The target is catalase from Actinoplanes, possibly a single domain of it: MITCVVHYTIDPSKIEAFERFAREWMRLVTAHGGIHHGYFLPAEGASDKAEALFSFESMAAYERYRTLFGVDAEFVAADRIREESGCVLRYDRTFMRPLLPNG

The starting design is a 78-residue minibinder: MKLSKEERRKLFVKKANKIIKLYDKYGVDGKDFILKKLEAALKKGGAPTKEDVNLLYNAFAEANIQELRKEIRKILEE

All structures here were computed, and every gain, loss or lack of change is a prediction rather than a measurement.

## Trial 1: R69→E

The binder's R69, on helix 4, formed salt bridges with the target's D79 and E83 and lay against its like-charged R82. Swapping it for glutamate ranked far worse than the starting design, with no reliable binding pose. Reversing the charge probably turned attraction to those acids into repulsion.

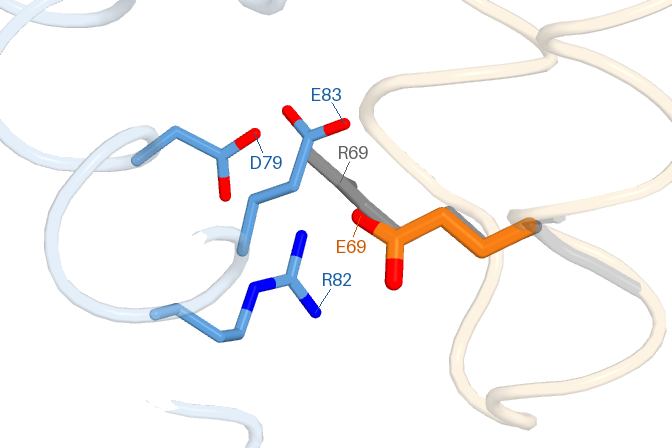
R69→E overlaid on the starting pose near the target's D79, R82 and E83, with the old side chain gray, the new one orange and target residues blue. Throughout, dashed lines are the polar contacts of just the one model drawn; a bond that most other predictions lack is treated as absent in the text.

## Trial 2: Q66→I

Also on helix 4, the binder's Q66 rested against the target's L89 and shared a backbone hydrogen bond with it. Isoleucine here ranked better, and this design became the parent for further swaps. I66 kept those contacts and reached the target's G86, while the binder's R69 settled against the target's E83. A branched hydrocarbon likely suits the leucine surface better than a polar amide.

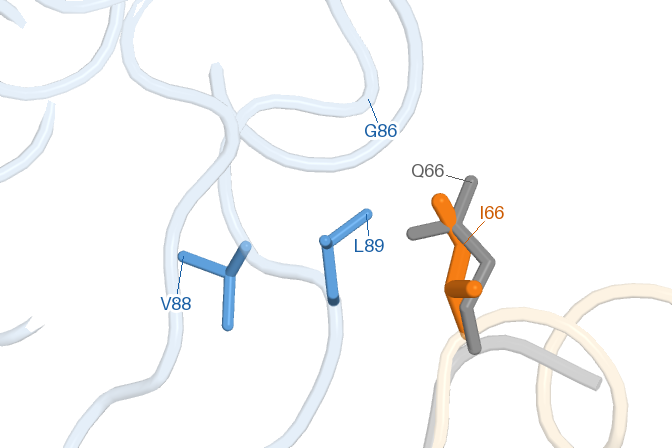
Q66→I with the target's G86, V88 and L89.

## Trial 3: F33→L

F33, on the binder's helix 2, leaned on the target's E63 and R66. With leucine, the predicted effect was strongly negative, and the complex could not be modelled with confidence. A flat ring may cover these long side chains in a way leucine cannot.

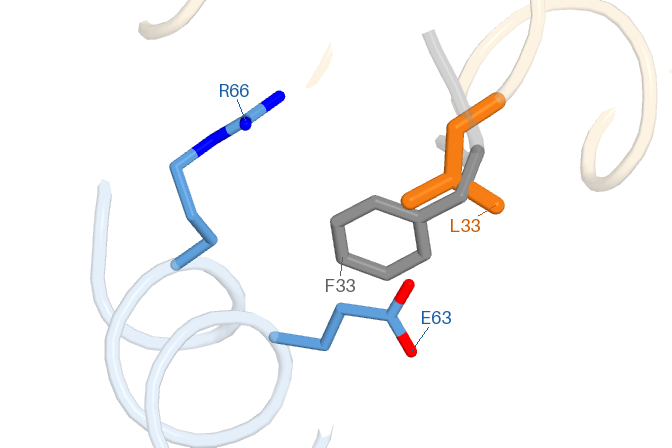
F33→L overlaid on the parent's pose, beside the target's E63 and R66.

## Trial 4: E6→K and I65→T

The binder's E6, on helix 1, had no lasting target contact, and its loop residue I65 only grazed the target's L89 and R90. The pair of swaps ranked about level with the parent and was not kept. K6 made no steady contact either. T65 nestled against the target's R90, but the binder's I66 lost touch with the target's G86, perhaps an even trade.

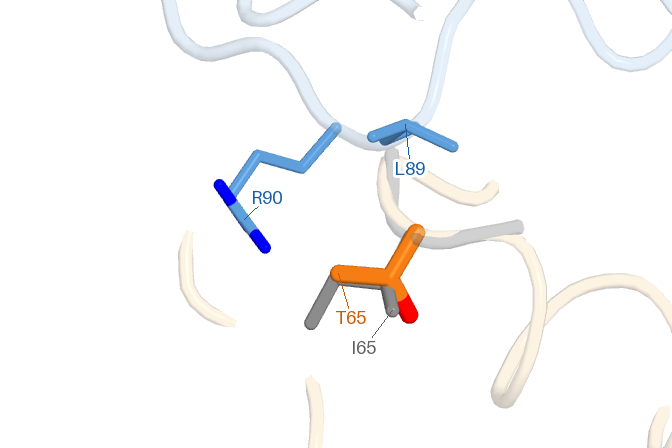
I65→T with the target's L89 and R90.

## Trial 5: N64→Y

The binder's loop residue N64 lay against Y91 on a target strand, hydrogen bonding to its backbone through both main chain and side chain. Tyrosine was expected to hurt badly, and no convincing pose emerged. A large ring may fit poorly where the backbones come so close.

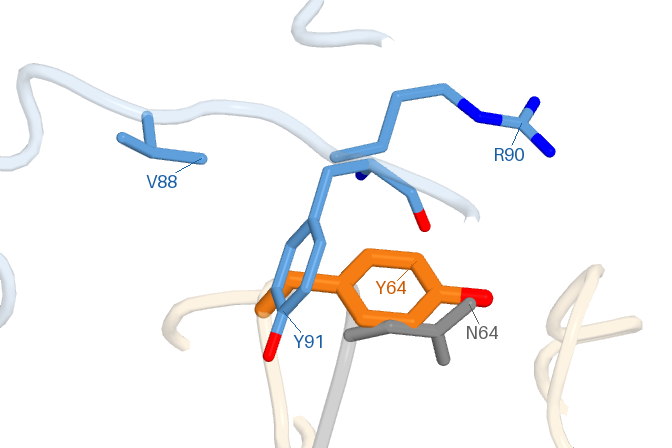
N64→Y with the target's V88, R90 and Y91.

## Trial 6: D32→P and N64→H

D32, on the binder's helix 2, made a salt bridge with the target's R66, while N64 held the target's Y91. Together the swaps ranked far worse, leaving the binder's placement uncertain. Proline removes the charge and can strain a helix, and histidine is bulkier than asparagine, so either could be responsible.

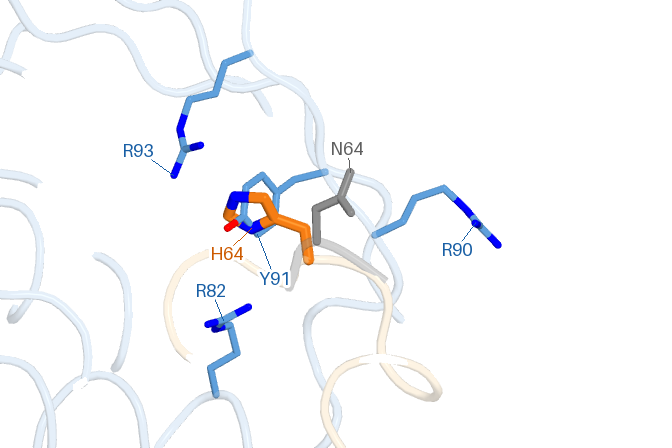
N64→H overlaid on the parent's pose, near the target's R82, R90, Y91 and R93.

## Trial 7: N64→F

Phenylalanine alone replaced the binder's asparagine next to the target's Y91. The predicted effect was sharply negative, again without a dependable pose. Since this ring lacks a hydroxyl, that group was probably not the trouble with tyrosine.

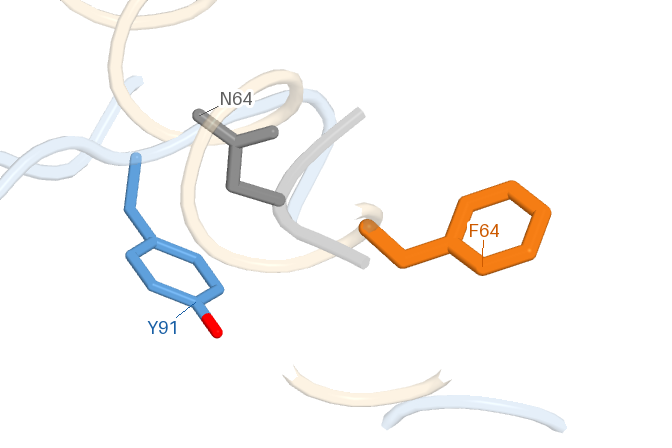
N64→F overlaid on the parent's pose, beside the target's Y91.

## Trial 8: R69→M

Methionine offered a long, neutral side chain where the binder's R69 paired with the target's D79 and E83. It ranked far below the parent and gave no trustworthy complex. Avoiding repulsion was evidently not enough, which suggests that the positive charge itself matters.

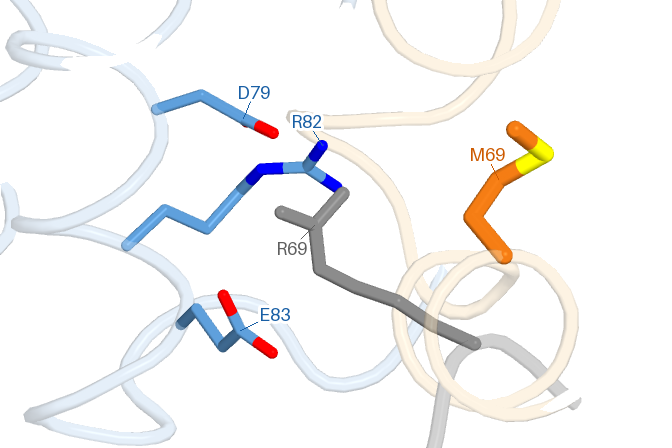
R69→M overlaid on the parent's pose, near the target's D79, R82 and E83.

## Trial 9: N64→M

This swap put a flexible chain in place of the binder's amide at the target's Y91. It was expected to hurt greatly, and the binding pose was unresolved. The difficulty thus went beyond rings, pointing to a preference for a small, polar residue.

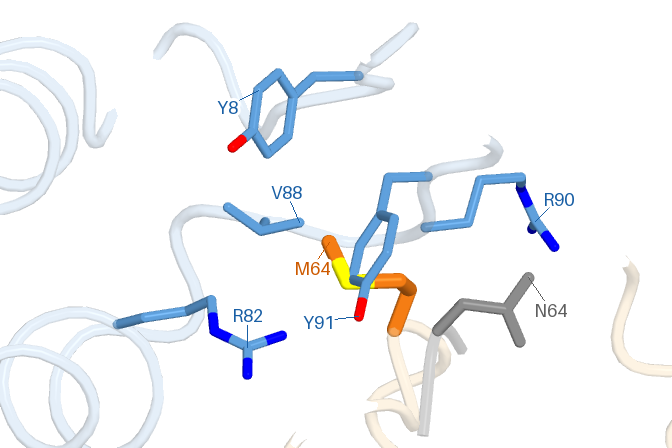
N64→M overlaid on the parent's pose, among the target's Y8, R82, V88, R90 and Y91.

## Trial 10: N54→S, N64→Y and I65→L

The binder's N54, on helix 3, touched the target's V71. Its N64 bonded to the target's Y91, and its I65 brushed the target's L89 and R90. The combination ranked far worse, with no credible pose. N64→Y had done as much alone, so little can be inferred about the other swaps.

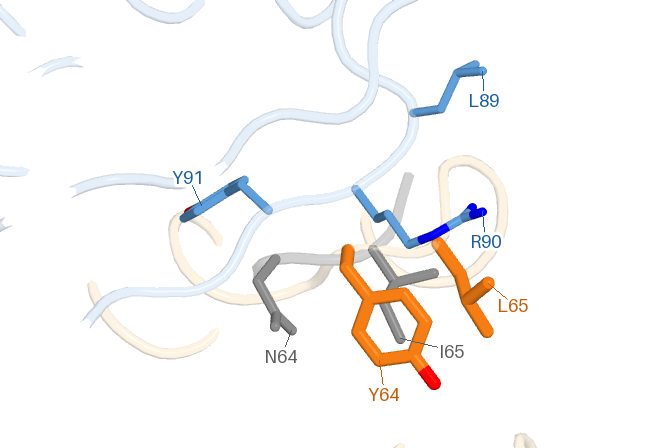
N64→Y and I65→L with the target's L89, R90 and Y91.

## Trial 11: N58→W and I65→E

From helix 3, the binder's N58 hydrogen bonded to the backbone of the target's T67 and F69, while I65 had only its light contacts. The predicted effect was heavily negative, and the binder found no clear placement. Tryptophan may be too large to mimic the amide's bonds, though the new glutamate could share the blame.

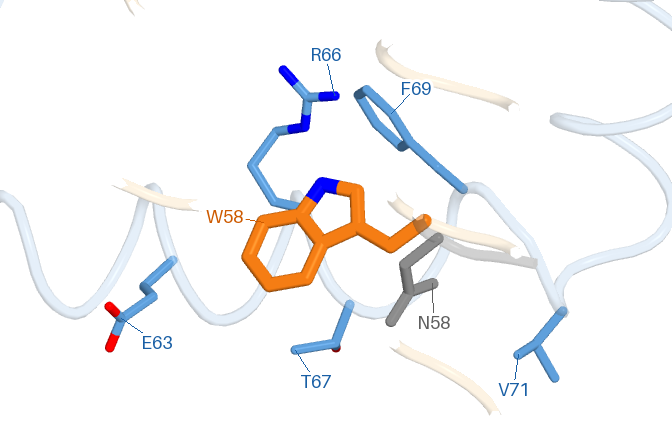
N58→W with the target's E63, R66, T67, F69 and V71.

## Trial 12: D32→N, R69→H and R73→W

Each of these binder residues made salt bridges: D32 with the target's R66, R69 with its D79 and E83, and R73 with its E83. The variant ranked far worse and lacked a reliable pose. Removing so much charge pairing is a plausible cause, although no single swap can be singled out.

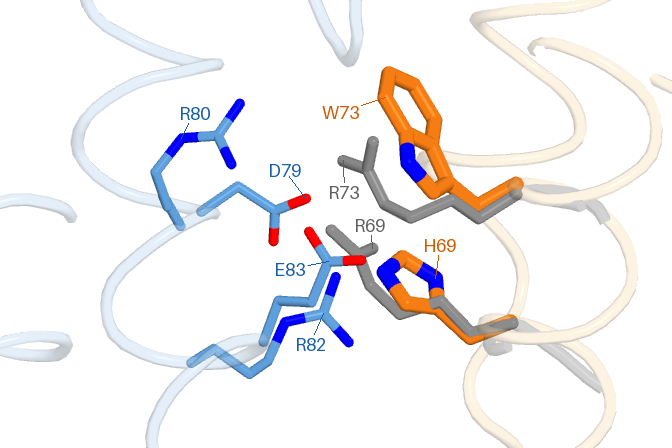
R69→H and R73→W overlaid on the parent's pose, near the target's D79, R80, R82 and E83.

## Trial 13: F33→Y, F60→H and I65→T

The binder's F33 lay on the target's E63 and R66, its F60 on helix 3 skimmed the target's E83, and its I65 grazed the target's L89 and R90. This set ranked better and became the new parent.

Y33 kept the ring's contacts, H60 remained only lightly in touch with the target's E83, and T65 sat against the target's R90. Meanwhile the binder's D32 lost its salt bridge, its E62 fitted less closely against the target's R66, and its N64 lost the side-chain hydrogen bond. More polar residues may suit this charged surface, but the contacts do not clearly explain the gain or identify its source.

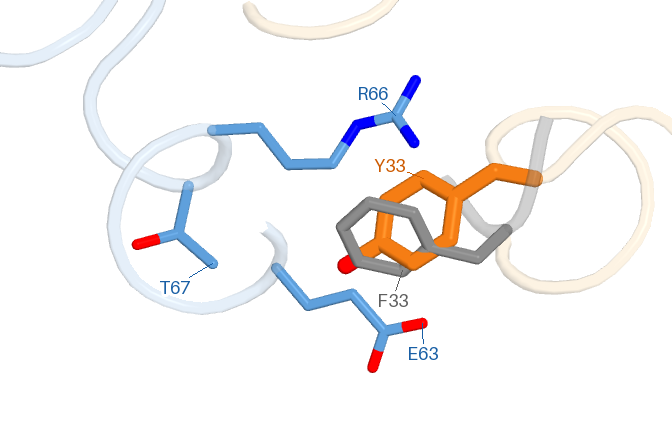
F33→Y with the target's E63, R66 and T67.

## Trial 14: E39→K

E39, on the binder's helix 2, had no persistent contact with the target. Lysine ranked worse and was dropped. It made no steady contact either, so the interface offers no direct explanation.

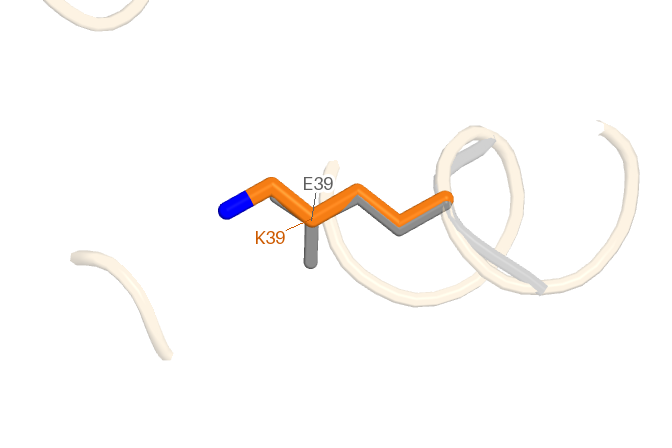
E39→K, with no target residue close enough to be drawn.

## Trial 15: N64→Y

In the current parent, the binder's N64 still lay against the target's Y91 and shared a main-chain hydrogen bond with it. Tyrosine was expected to hurt, though less severely than before. This time a pose was modelled, and Y64 kept both interactions. The contacts leave the loss unexplained, but it fits the idea that extra bulk is awkward here.

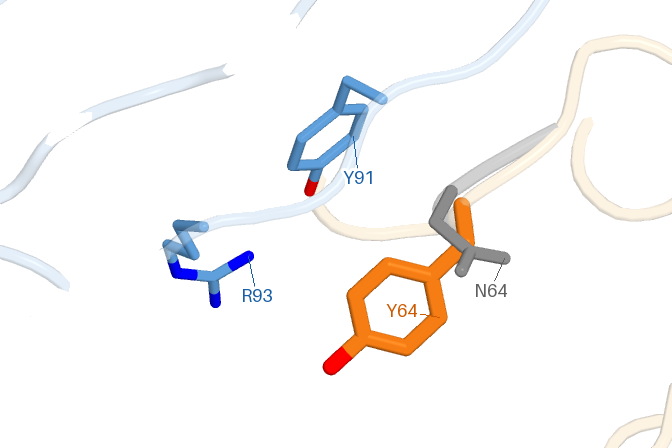
N64→Y with the target's Y91 and R93.

## Trial 16: E51→K and R69→K

The binder's E51, on helix 3, had no stable target contact, while its R69 bridged the target's D79 and E83. The predicted effect was positive, and both swaps were carried forward. K51 made no steady contact. K69 kept the salt bridge to the target's D79 and still rested against its E83, without that salt bridge. Keeping the positive charge probably made lysine acceptable, but either swap could have supplied the gain.

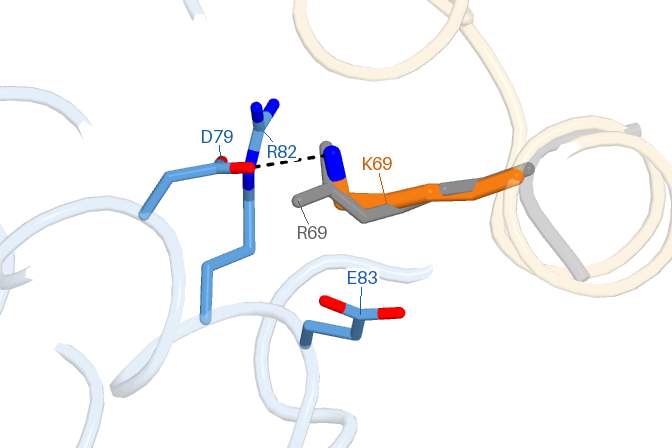
R69→K with the target's D79, R82 and E83.

## Trial 17: E62→F

On helix 3, the binder's E62 formed salt bridges with the target's R66 and R93, touched its F69 and hydrogen bonded through the backbone to its Y91. Phenylalanine ranked far worse. The ring lay against the same arginines and phenylalanine and kept the backbone bond. The binder's A63 gained a backbone bond to the target's Y91, its I66 left the target's G86, and its R73 came near the target's like-charged R80. Most likely, ring contacts could not make up for the lost salt bridges.

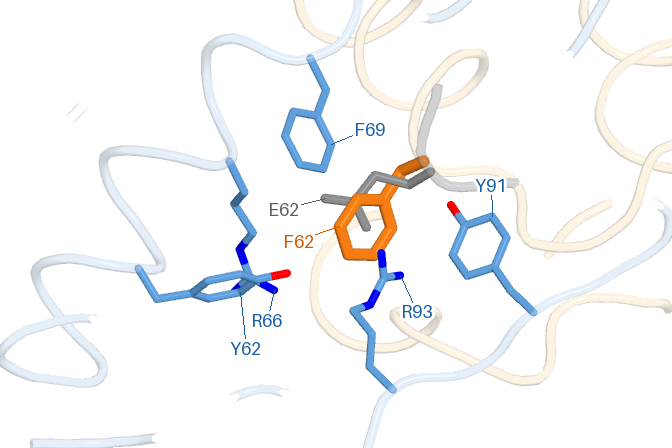
E62→F with the target's Y62, R66, F69, Y91 and R93.

## What the predictions favor

The best design came from trial 16 and carried F33→Y, E51→K, F60→H, I65→T, Q66→I and R69→K: MKLSKEERRKLFVKKANKIIKLYDKYGVDGKDYILKKLEAALKKGGAPTKKDVNLLYNAHAEANTIELKKEIRKILEE

It ranked far better than the start, with a confidently predicted interface. In that model, the binder's H60 hydrogen bonded to the target's E83, and its N64 had regained the side-chain bond to the target's Y91 backbone.

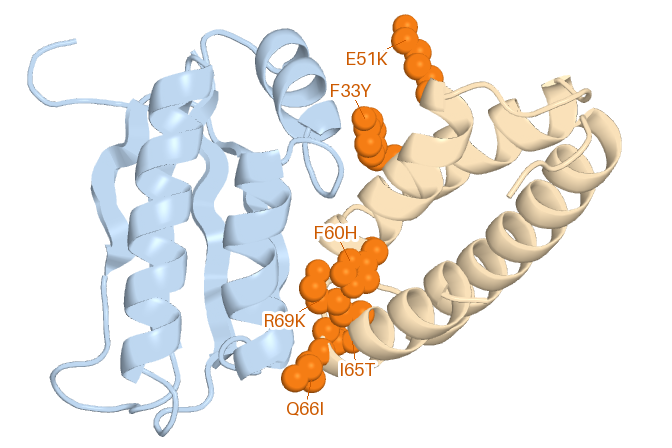
The final complex, with the target pale blue, the binder pale orange and side chains that differ from the start as orange spheres.

The predictions favor matched charges: an acid at binder position 62 for the target's R66 and R93, and lysine or arginine at binder position 69 for its D79 and E83. The binder's R73 also paired with that E83, though it was never changed alone.

Along the target's strand, they favor a compact asparagine at binder position 64 against Y91 and a hydrophobic isoleucine at binder position 66 against L89. Position 65 between them accepted threonine. Binder position 33 appears to need an aromatic ring over the target's R66, and the amide at binder position 58 seems worth keeping for its backbone hydrogen bonds, although it too was only changed in combination.

The binder changes to avoid are larger residues at 64, loss of the positive charge at 69, leucine at 33, and trading the acid at 62 for a hydrophobic ring.